Nanobody variants against ribosomal protein bL21

The target was bL21, a protein of the large ribosomal subunit of Pseudomonas aeruginosa. The site comprised several strands and adjoining loops, with both hydrophobic and charged side chains.

Target sequence: MYAVIVTGGKQHKVTEGEFLKVEKLDVATGEAIDFDRVLLVANGEDVKIGLPVVEGAKVTAEVVSHGRHDKVRIIKFRRRKHHMKRQGHRQWFTEIKITGIQA

Starting nanobody: EVQLLESGGGEVQPGGSLRLSCAASGFTVSKSIVSWYRQAPGKQREWVSIINSGAAIAYAESVKGRFTISRDNAKNTLYLQMSSLRAEDTAVYYCARWTGSSAVNLSDTSNVYWGQGTLVTVKP

Predicted starting complex, target first:
Amino acid sequence: MYAVIVTGGKQHKVTEGEFLKVEKLDVATGEAIDFDRVLLVANGEDVKIGLPVVEGAKVTAEVVSHGRHDKVRIIKFRRRKHHMKRQGHRQWFTEIKITGIQA
Amino acid sequence: EVQLLESGGGEVQPGGSLRLSCAASGFTVSKSIVSWYRQAPGKQREWVSIINSGAAIAYAESVKGRFTISRDNAKNTLYLQMSSLRAEDTAVYYCARWTGSSAVNLSDTSNVYWGQGTLVTVKP
């Protein structure tokens, strides 16, 4: 059984018990969070899909941690303006554990 | 009036590729739930792929990684790009538009407008 949710402007295919990193959520570590923008829920051959969301569907999760992609070269503390567009943006993330899918 | 016209079917060797098209009229593809189904001889019609108005996409496990659903909003057309075709992919492929304003169960096809179908034959 899996669902597709939208968080942080991105779609995520999720299963119960899965750990994944998503766009930073403003929710404390250890707290539960619900995702109600569920675009589909698949249970084997039984697929529910919405226009665009499946009404009444919810994915529950627990916040495991918050982090960002760490800088491996710590000797560079200062930030350059106009300058770091080359290799993409290091972003904050929230790691969550999916605790349930309700269709 | 709703119309769905499939094309692009034909014969292909194993490992080959085909792109199916479904020209739609009477509704807006990008605001709808639209899908591809297929029916092999002697089998029930089965779901292949689907895209909703929010651009959420799902594939049947048997085609995942080989088939890509897409749409062209300017042409109001649904596509299915098929790659790495196998003998078990031989079927009549149908474009489908779901009726209604709520979530739908893809196993219950009682509320679907069907196209005429296009035959895909993967030669052994």
């Amino acid at each position: 059984m899996y669902a597709v949710i939208v968080t942080g402007g991105k779609q995520h295919k999720v299963t119960e018990g899965e750990f994944l990193k998503v766009e930073k959520l403003d929710v404390a570590t250890g707290e539960a969070i619900d995702f109600d923008r569920v675009l589909l829920v698949a249970n084997g051959e039984d697929v529910k899909i919405g226009l665009p969301v499946v009404e009444g569907a919810k994915v529950t999760a627990e916040v495991v941690s918050h982090g960002r992609h760490d800088k491996v070269r710590i000797i560079k503390f200062r930030r350059r303006k106009h300058h770091m567009k080359r290799q993409g943006h290091r972003q904050w993330f929230t790691e969550i554990k999916i605790t349930g899918i309700q269709a | 009036e709703v119309q769905l016209l499939e094309s692009g079917g034909g014969e292909v060797q194993p490992g080959g590729s085909l792109r199916l098209s479904c020209a739609a009229s009477g509704f807006t593809v990008s605001k709808s739930i639209v899908s591809w189904y297929r029916q092999a001889p002697g089998k029930q019609r089965e779901w292949v792929s689907i895209i909703n108005s929010g651009a959420a996409i799902a594939y049947a496990e048997s085609v995942k990684g080989r088939f890509t659903i897409s749409r062209d909003n300017a042409k109001n057309t649904l596509y299915l790009q098929m790659s790495s075709l196998r003998a078990e992919d031989t079927a009549v492929y149908y474009c489908a538009r779901w009726t209604g304003s709520s979530a739908v169960n893809l196993s219950d096809t009682s509320n679907v407008y069907w196209g005429q179908g296009t035959l895909v034959t993967v030669k052994p």

At the start, binder I33 (CDR1), W47 (framework) and I50, N52 and A56 (CDR2) lay against target L39, V47, I49 and L51, while CDR3 paired backbone to backbone with target V47 and I49. Numbering is sequential along each chain rather than by antibody convention, and all substitutions are in the binder. The structures, and the binding outcomes judged from their interfaces, were computed rather than measured.

1. Given G54E in CDR2, binding was expected to improve. Glycine had offered only a backbone hydrogen bond to target Q11. Glutamate kept it, added a salt bridge to target R37 and rested against target L39 and P52, so both its charge and its length plausibly helped. This mutant became the current lead.

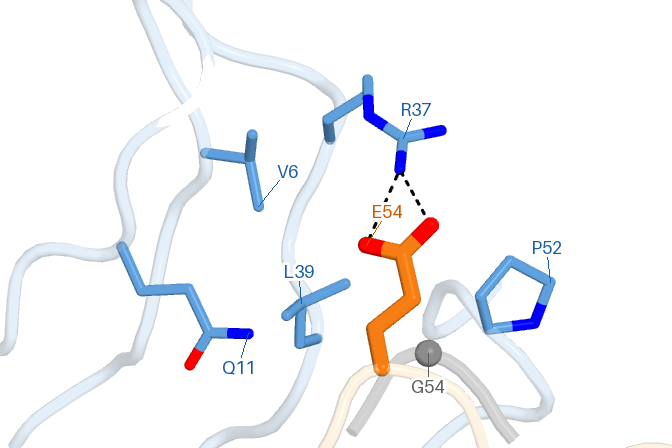
G54E beside target Q11, R37, L39 and P52, with the old side chain gray, the new one orange and target residues blue. Only one of the repeated predictions is pictured each time, with dashes for its possible hydrogen bonds; the description keeps to bonds found in a majority of the models.

2. E54A+A55G+S102G was predicted to weaken the complex relative to the current lead. Alanine at 54 still reached target Q11 and L39 but gave up target R37 and P52. Binder positions 55 (CDR2) and 102 (CDR3) only grazed the target before and after. Losing the glutamate was the likeliest cause, though it was not isolated.

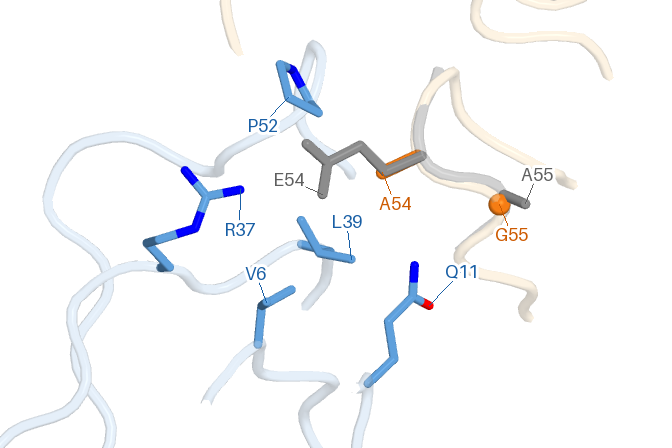
E54A+A55G near target Q11, R37, L39 and P52.

3. With A103S in CDR3, the modelled binder roughly matched the current lead, which was retained. Serine lost alanine's backbone hydrogen bond to target I49, but neighbouring binder V104 took it over and binder S102 paired with target L51. The loop appeared to compensate by redistributing its bonds.

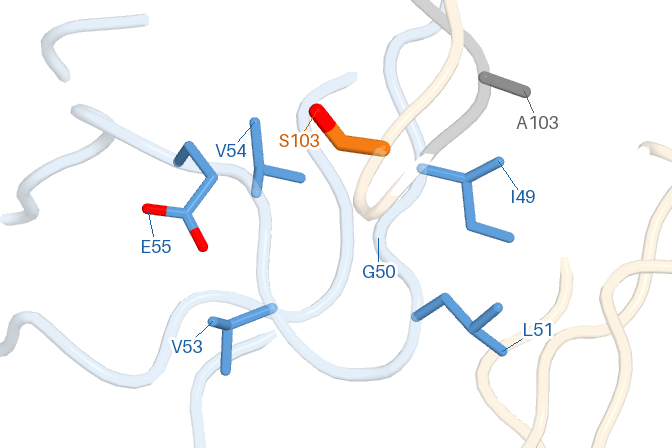
A103S near target I49, G50, L51 and V54, with the old binder laid onto the new pose.

4. Mutant S101D gave a probable loss of predicted affinity. This CDR3 serine had shared a backbone hydrogen bond with target L51, which aspartate merely brushed. A charge beside that leucine may have been unfavorable, despite contacts gained further along CDR3.

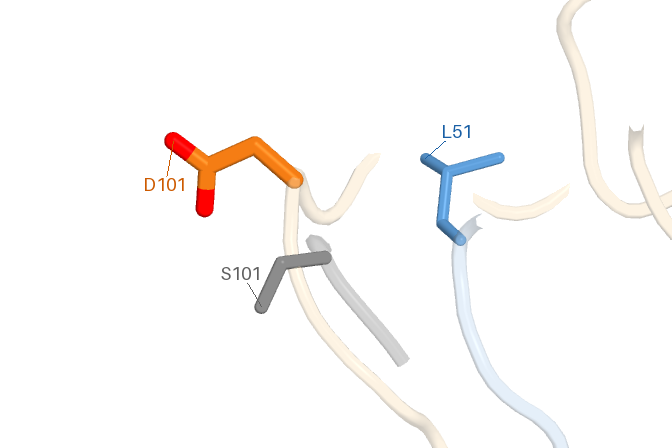
S101D beside target L51.

5. Given I33V in CDR1, predicted binding was probably diminished. Valine still met target I49 and L51 but no longer reached target G50. Being one carbon smaller, it may have filled this hydrophobic patch less well, although binder W98 gained contact with target L51.

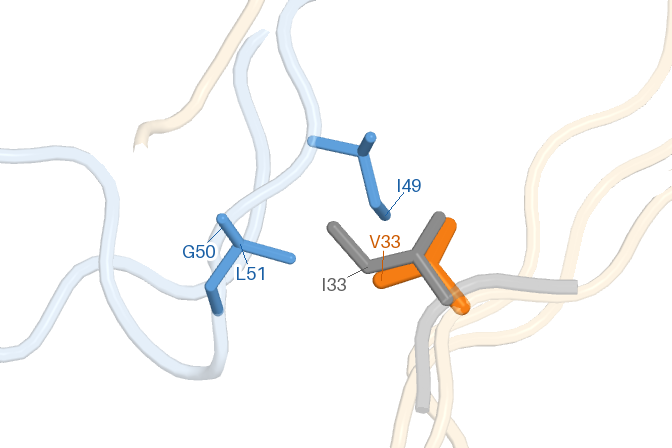
I33V against target I49, G50 and L51.

6. K31Q+E54Q+L106F was expected to weaken the complex. Glutamine at 54 preserved the packing and backbone bond, but without a charge it lost the salt bridge to target R37. In CDR3, the bulkier F106 lay against target I49 instead of V47, while Q31 in CDR1 lost a faint contact with target L51. Either the lost charge or the added bulk could have been responsible.

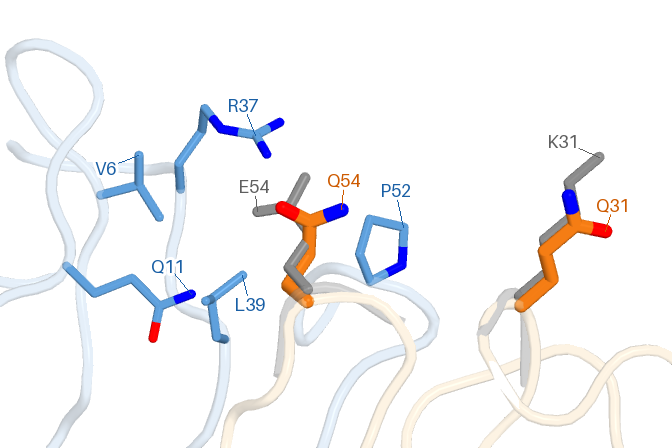
E54Q+K31Q, with target Q11, R37, L39 and P52.

7. With S101P+L106V in CDR3, the binder was predicted to outbind the current lead. Valine kept leucine's contact with target V47 and added a backbone hydrogen bond to it, while binder V104 and N105 bonded to target I49 and D46 respectively. Proline made no lasting contact, so the bond from binder position 101 to target L51 was dispensable here. Valine's preference for strands and proline's rigidity may each have steadied the pairing. Both substitutions were carried forward.

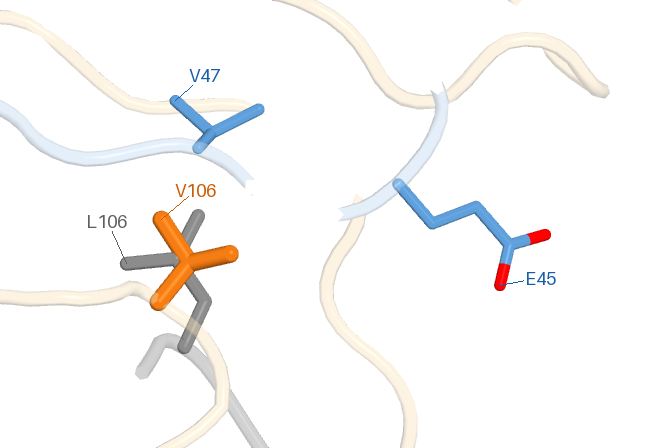
L106V beside target E45 and V47.

8. Mutant A55S came out about level in predicted affinity and was not kept. Both side chains only skimmed target Q11, leaving the hydroxyl little to do. The salt bridge from binder E54 to target R37, absent from the current lead's model, reappeared without evident benefit.

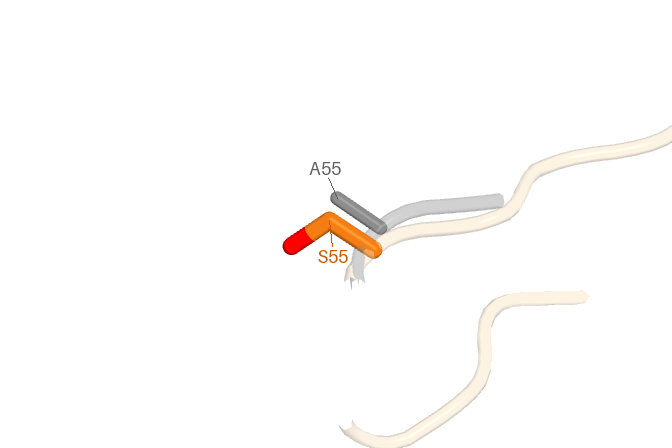
A55S, with no target residue close enough to be drawn.

9. Given I51W+V104L+V106T, binding was expected to be greatly diminished. In CDR2, I51 had lightly touched target I49, and tryptophan made no stable contact. Binder L104 and T106 kept their backbone pairing and even added contacts, but binder I33 lost target G50 and binder N105 lost target D46. The contacts did not explain so large a drop. The bulky tryptophan may have strained the nanobody's own fold.

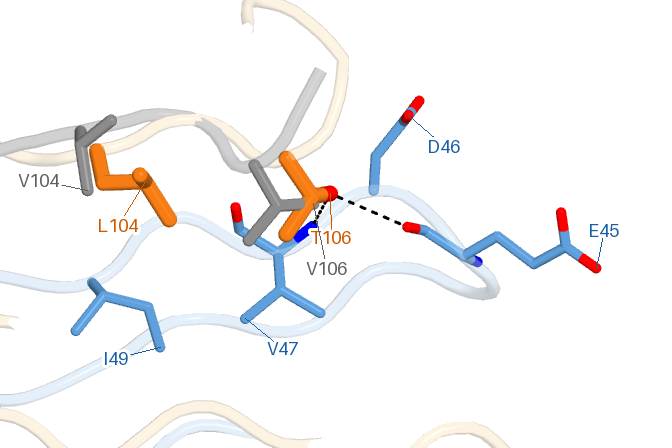
V106T+V104L along target E45, D46, V47 and I49.

10. S32G+A56N+N105T was predicted to weaken the complex severely. A56 had rested on target L39, and the larger asparagine also reached target I49 and hydrogen-bonded to target Q11. Meanwhile, binder E54 and N52 lost their bonds to target Q11 and P52 respectively, suggesting that CDR2 had been displaced. Binder T105 lost the bond to target D46 and the packing against target K48, and G32 in CDR1 lost a slight contact with target L51. No single cause was isolated.

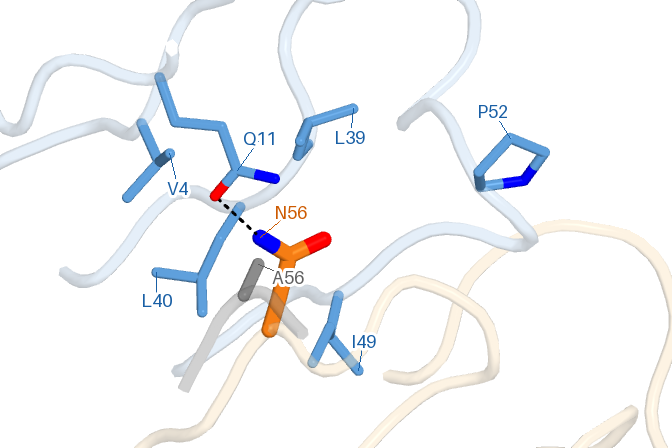
A56N among target Q11, L39, I49 and P52.

11. With N105V in place, the modelled binder appeared to match the current lead, and asparagine stayed. Valine remained against target K48 but could not hydrogen-bond to target D46. Either that bond mattered little, or new packing by binder W98 and V104 made up for it.

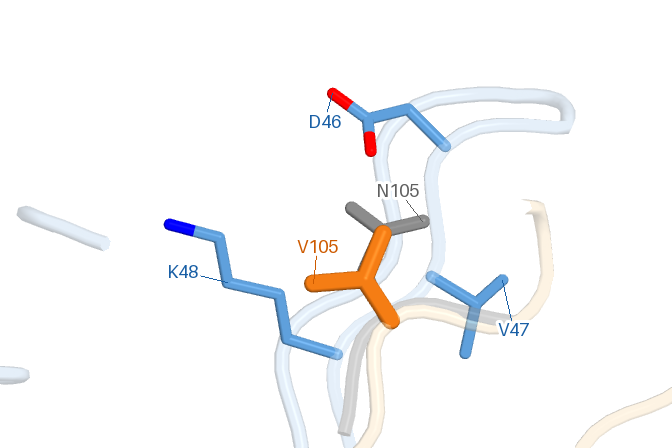
N105V beside target D46, V47 and K48.

12. Mutant K31T+G100S+S102G gave a predicted affinity gain and became the current lead. T31 in CDR1 and S100 and G102 in CDR3 all just brushed target L51, and position 102 actually lost a backbone bond to it. The contacts did not account for the gain, which may have reflected a more relaxed loop shape.

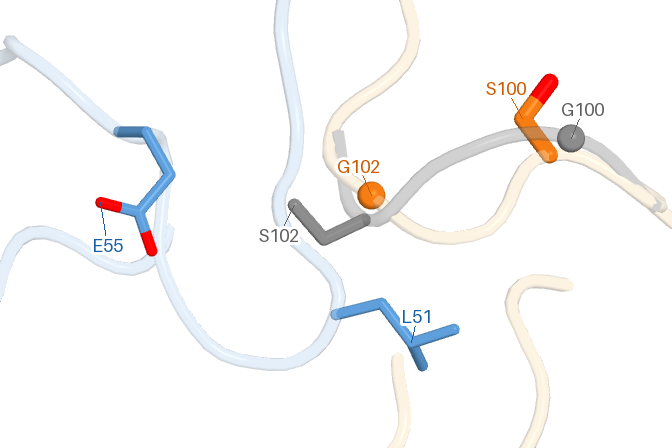
S102G+G100S near target L51 and E55.

13. Given S53P in CDR2, expected binding was essentially unaltered. Proline settled against target L51, which serine had only grazed, but the closer contact brought no clear advantage and the substitution was left out.

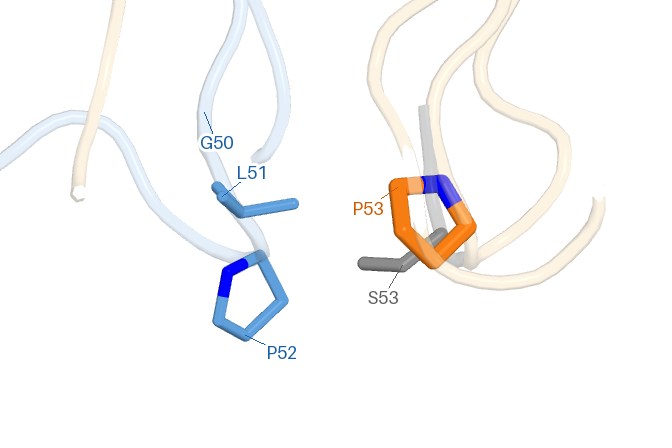
S53P beside target G50, L51 and P52.

14. I33L was expected to weaken the complex. Leucine met target I49 and L51 just as isoleucine had, and binder E54 regained target R37, so no lost contact explained the result. Taken with I33V, it suggested that this position depended on both the size and the branching of isoleucine.

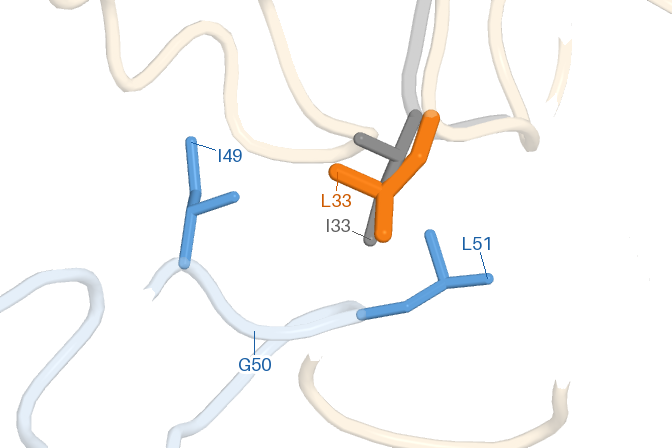
I33L against target I49, G50 and L51.

15. With I33L+S53P+N105T, the binder was predicted to underperform the current lead slightly. Binder L33 added contact with target G50 and binder P53 leaned on target L51, while T105 lost the bond to target D46. The extra packing may have softened the cost of I33L, but the mutant was not kept.

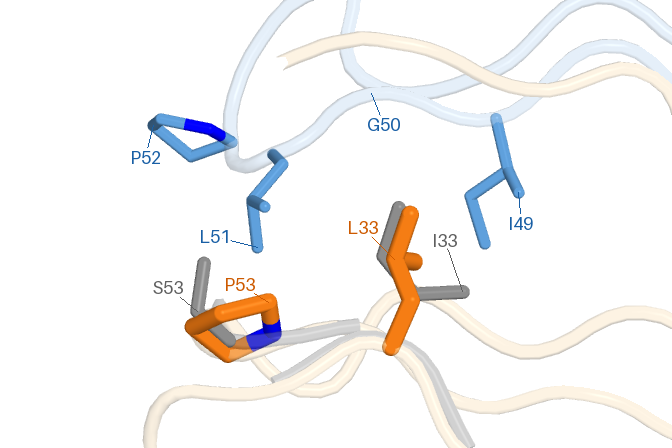
I33L+S53P near target I49, G50, L51 and P52.

The best design overall was mutant 12, which carried K31T+G54E+G100S+S101P+S102G+L106V. Its predicted binding was far better than that of the start, and its interface was modelled with confidence.

Final nanobody: EVQLLESGGGEVQPGGSLRLSCAASGFTVSTSIVSWYRQAPGKQREWVSIINSEAAIAYAESVKGRFTISRDNAKNTLYLQMSSLRAEDTAVYYCARWTSPGAVNVSDTSNVYWGQGTLVTVKP

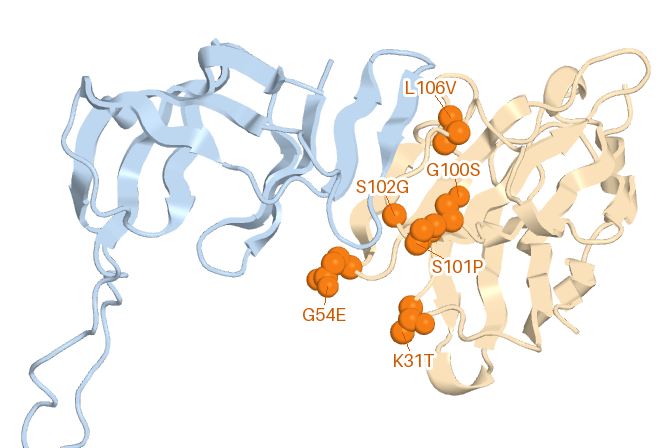
The whole final complex, with the target pale blue, the binder pale orange and side chains that differ from the start as orange spheres.

The predictions favored a binder that covered target L39, V47, I49 and L51 with closely fitting hydrophobic side chains, here binder I33, W47, I50 and A56. Isoleucine at 33 did better than leucine and probably better than valine. In CDR2, N52 hydrogen-bonded to the target backbone, and glutamate was preferred at 54, where it lay against target L39 and P52. Its salt bridge to target R37 came and went, and was absent from the final model.

In CDR3, the predictions favored backbone pairing of V104 and V106 with target I49 and V47, in a loop that also carried S100, P101 and G102. Binder positions 53, 55, 103 and 105 each tolerated the single substitution tried. Aspartate at 101 was probably best avoided. So, on the evidence of combined substitutions only, were removing the charge at 54 and placing larger side chains at 51, 56, 104 or 106.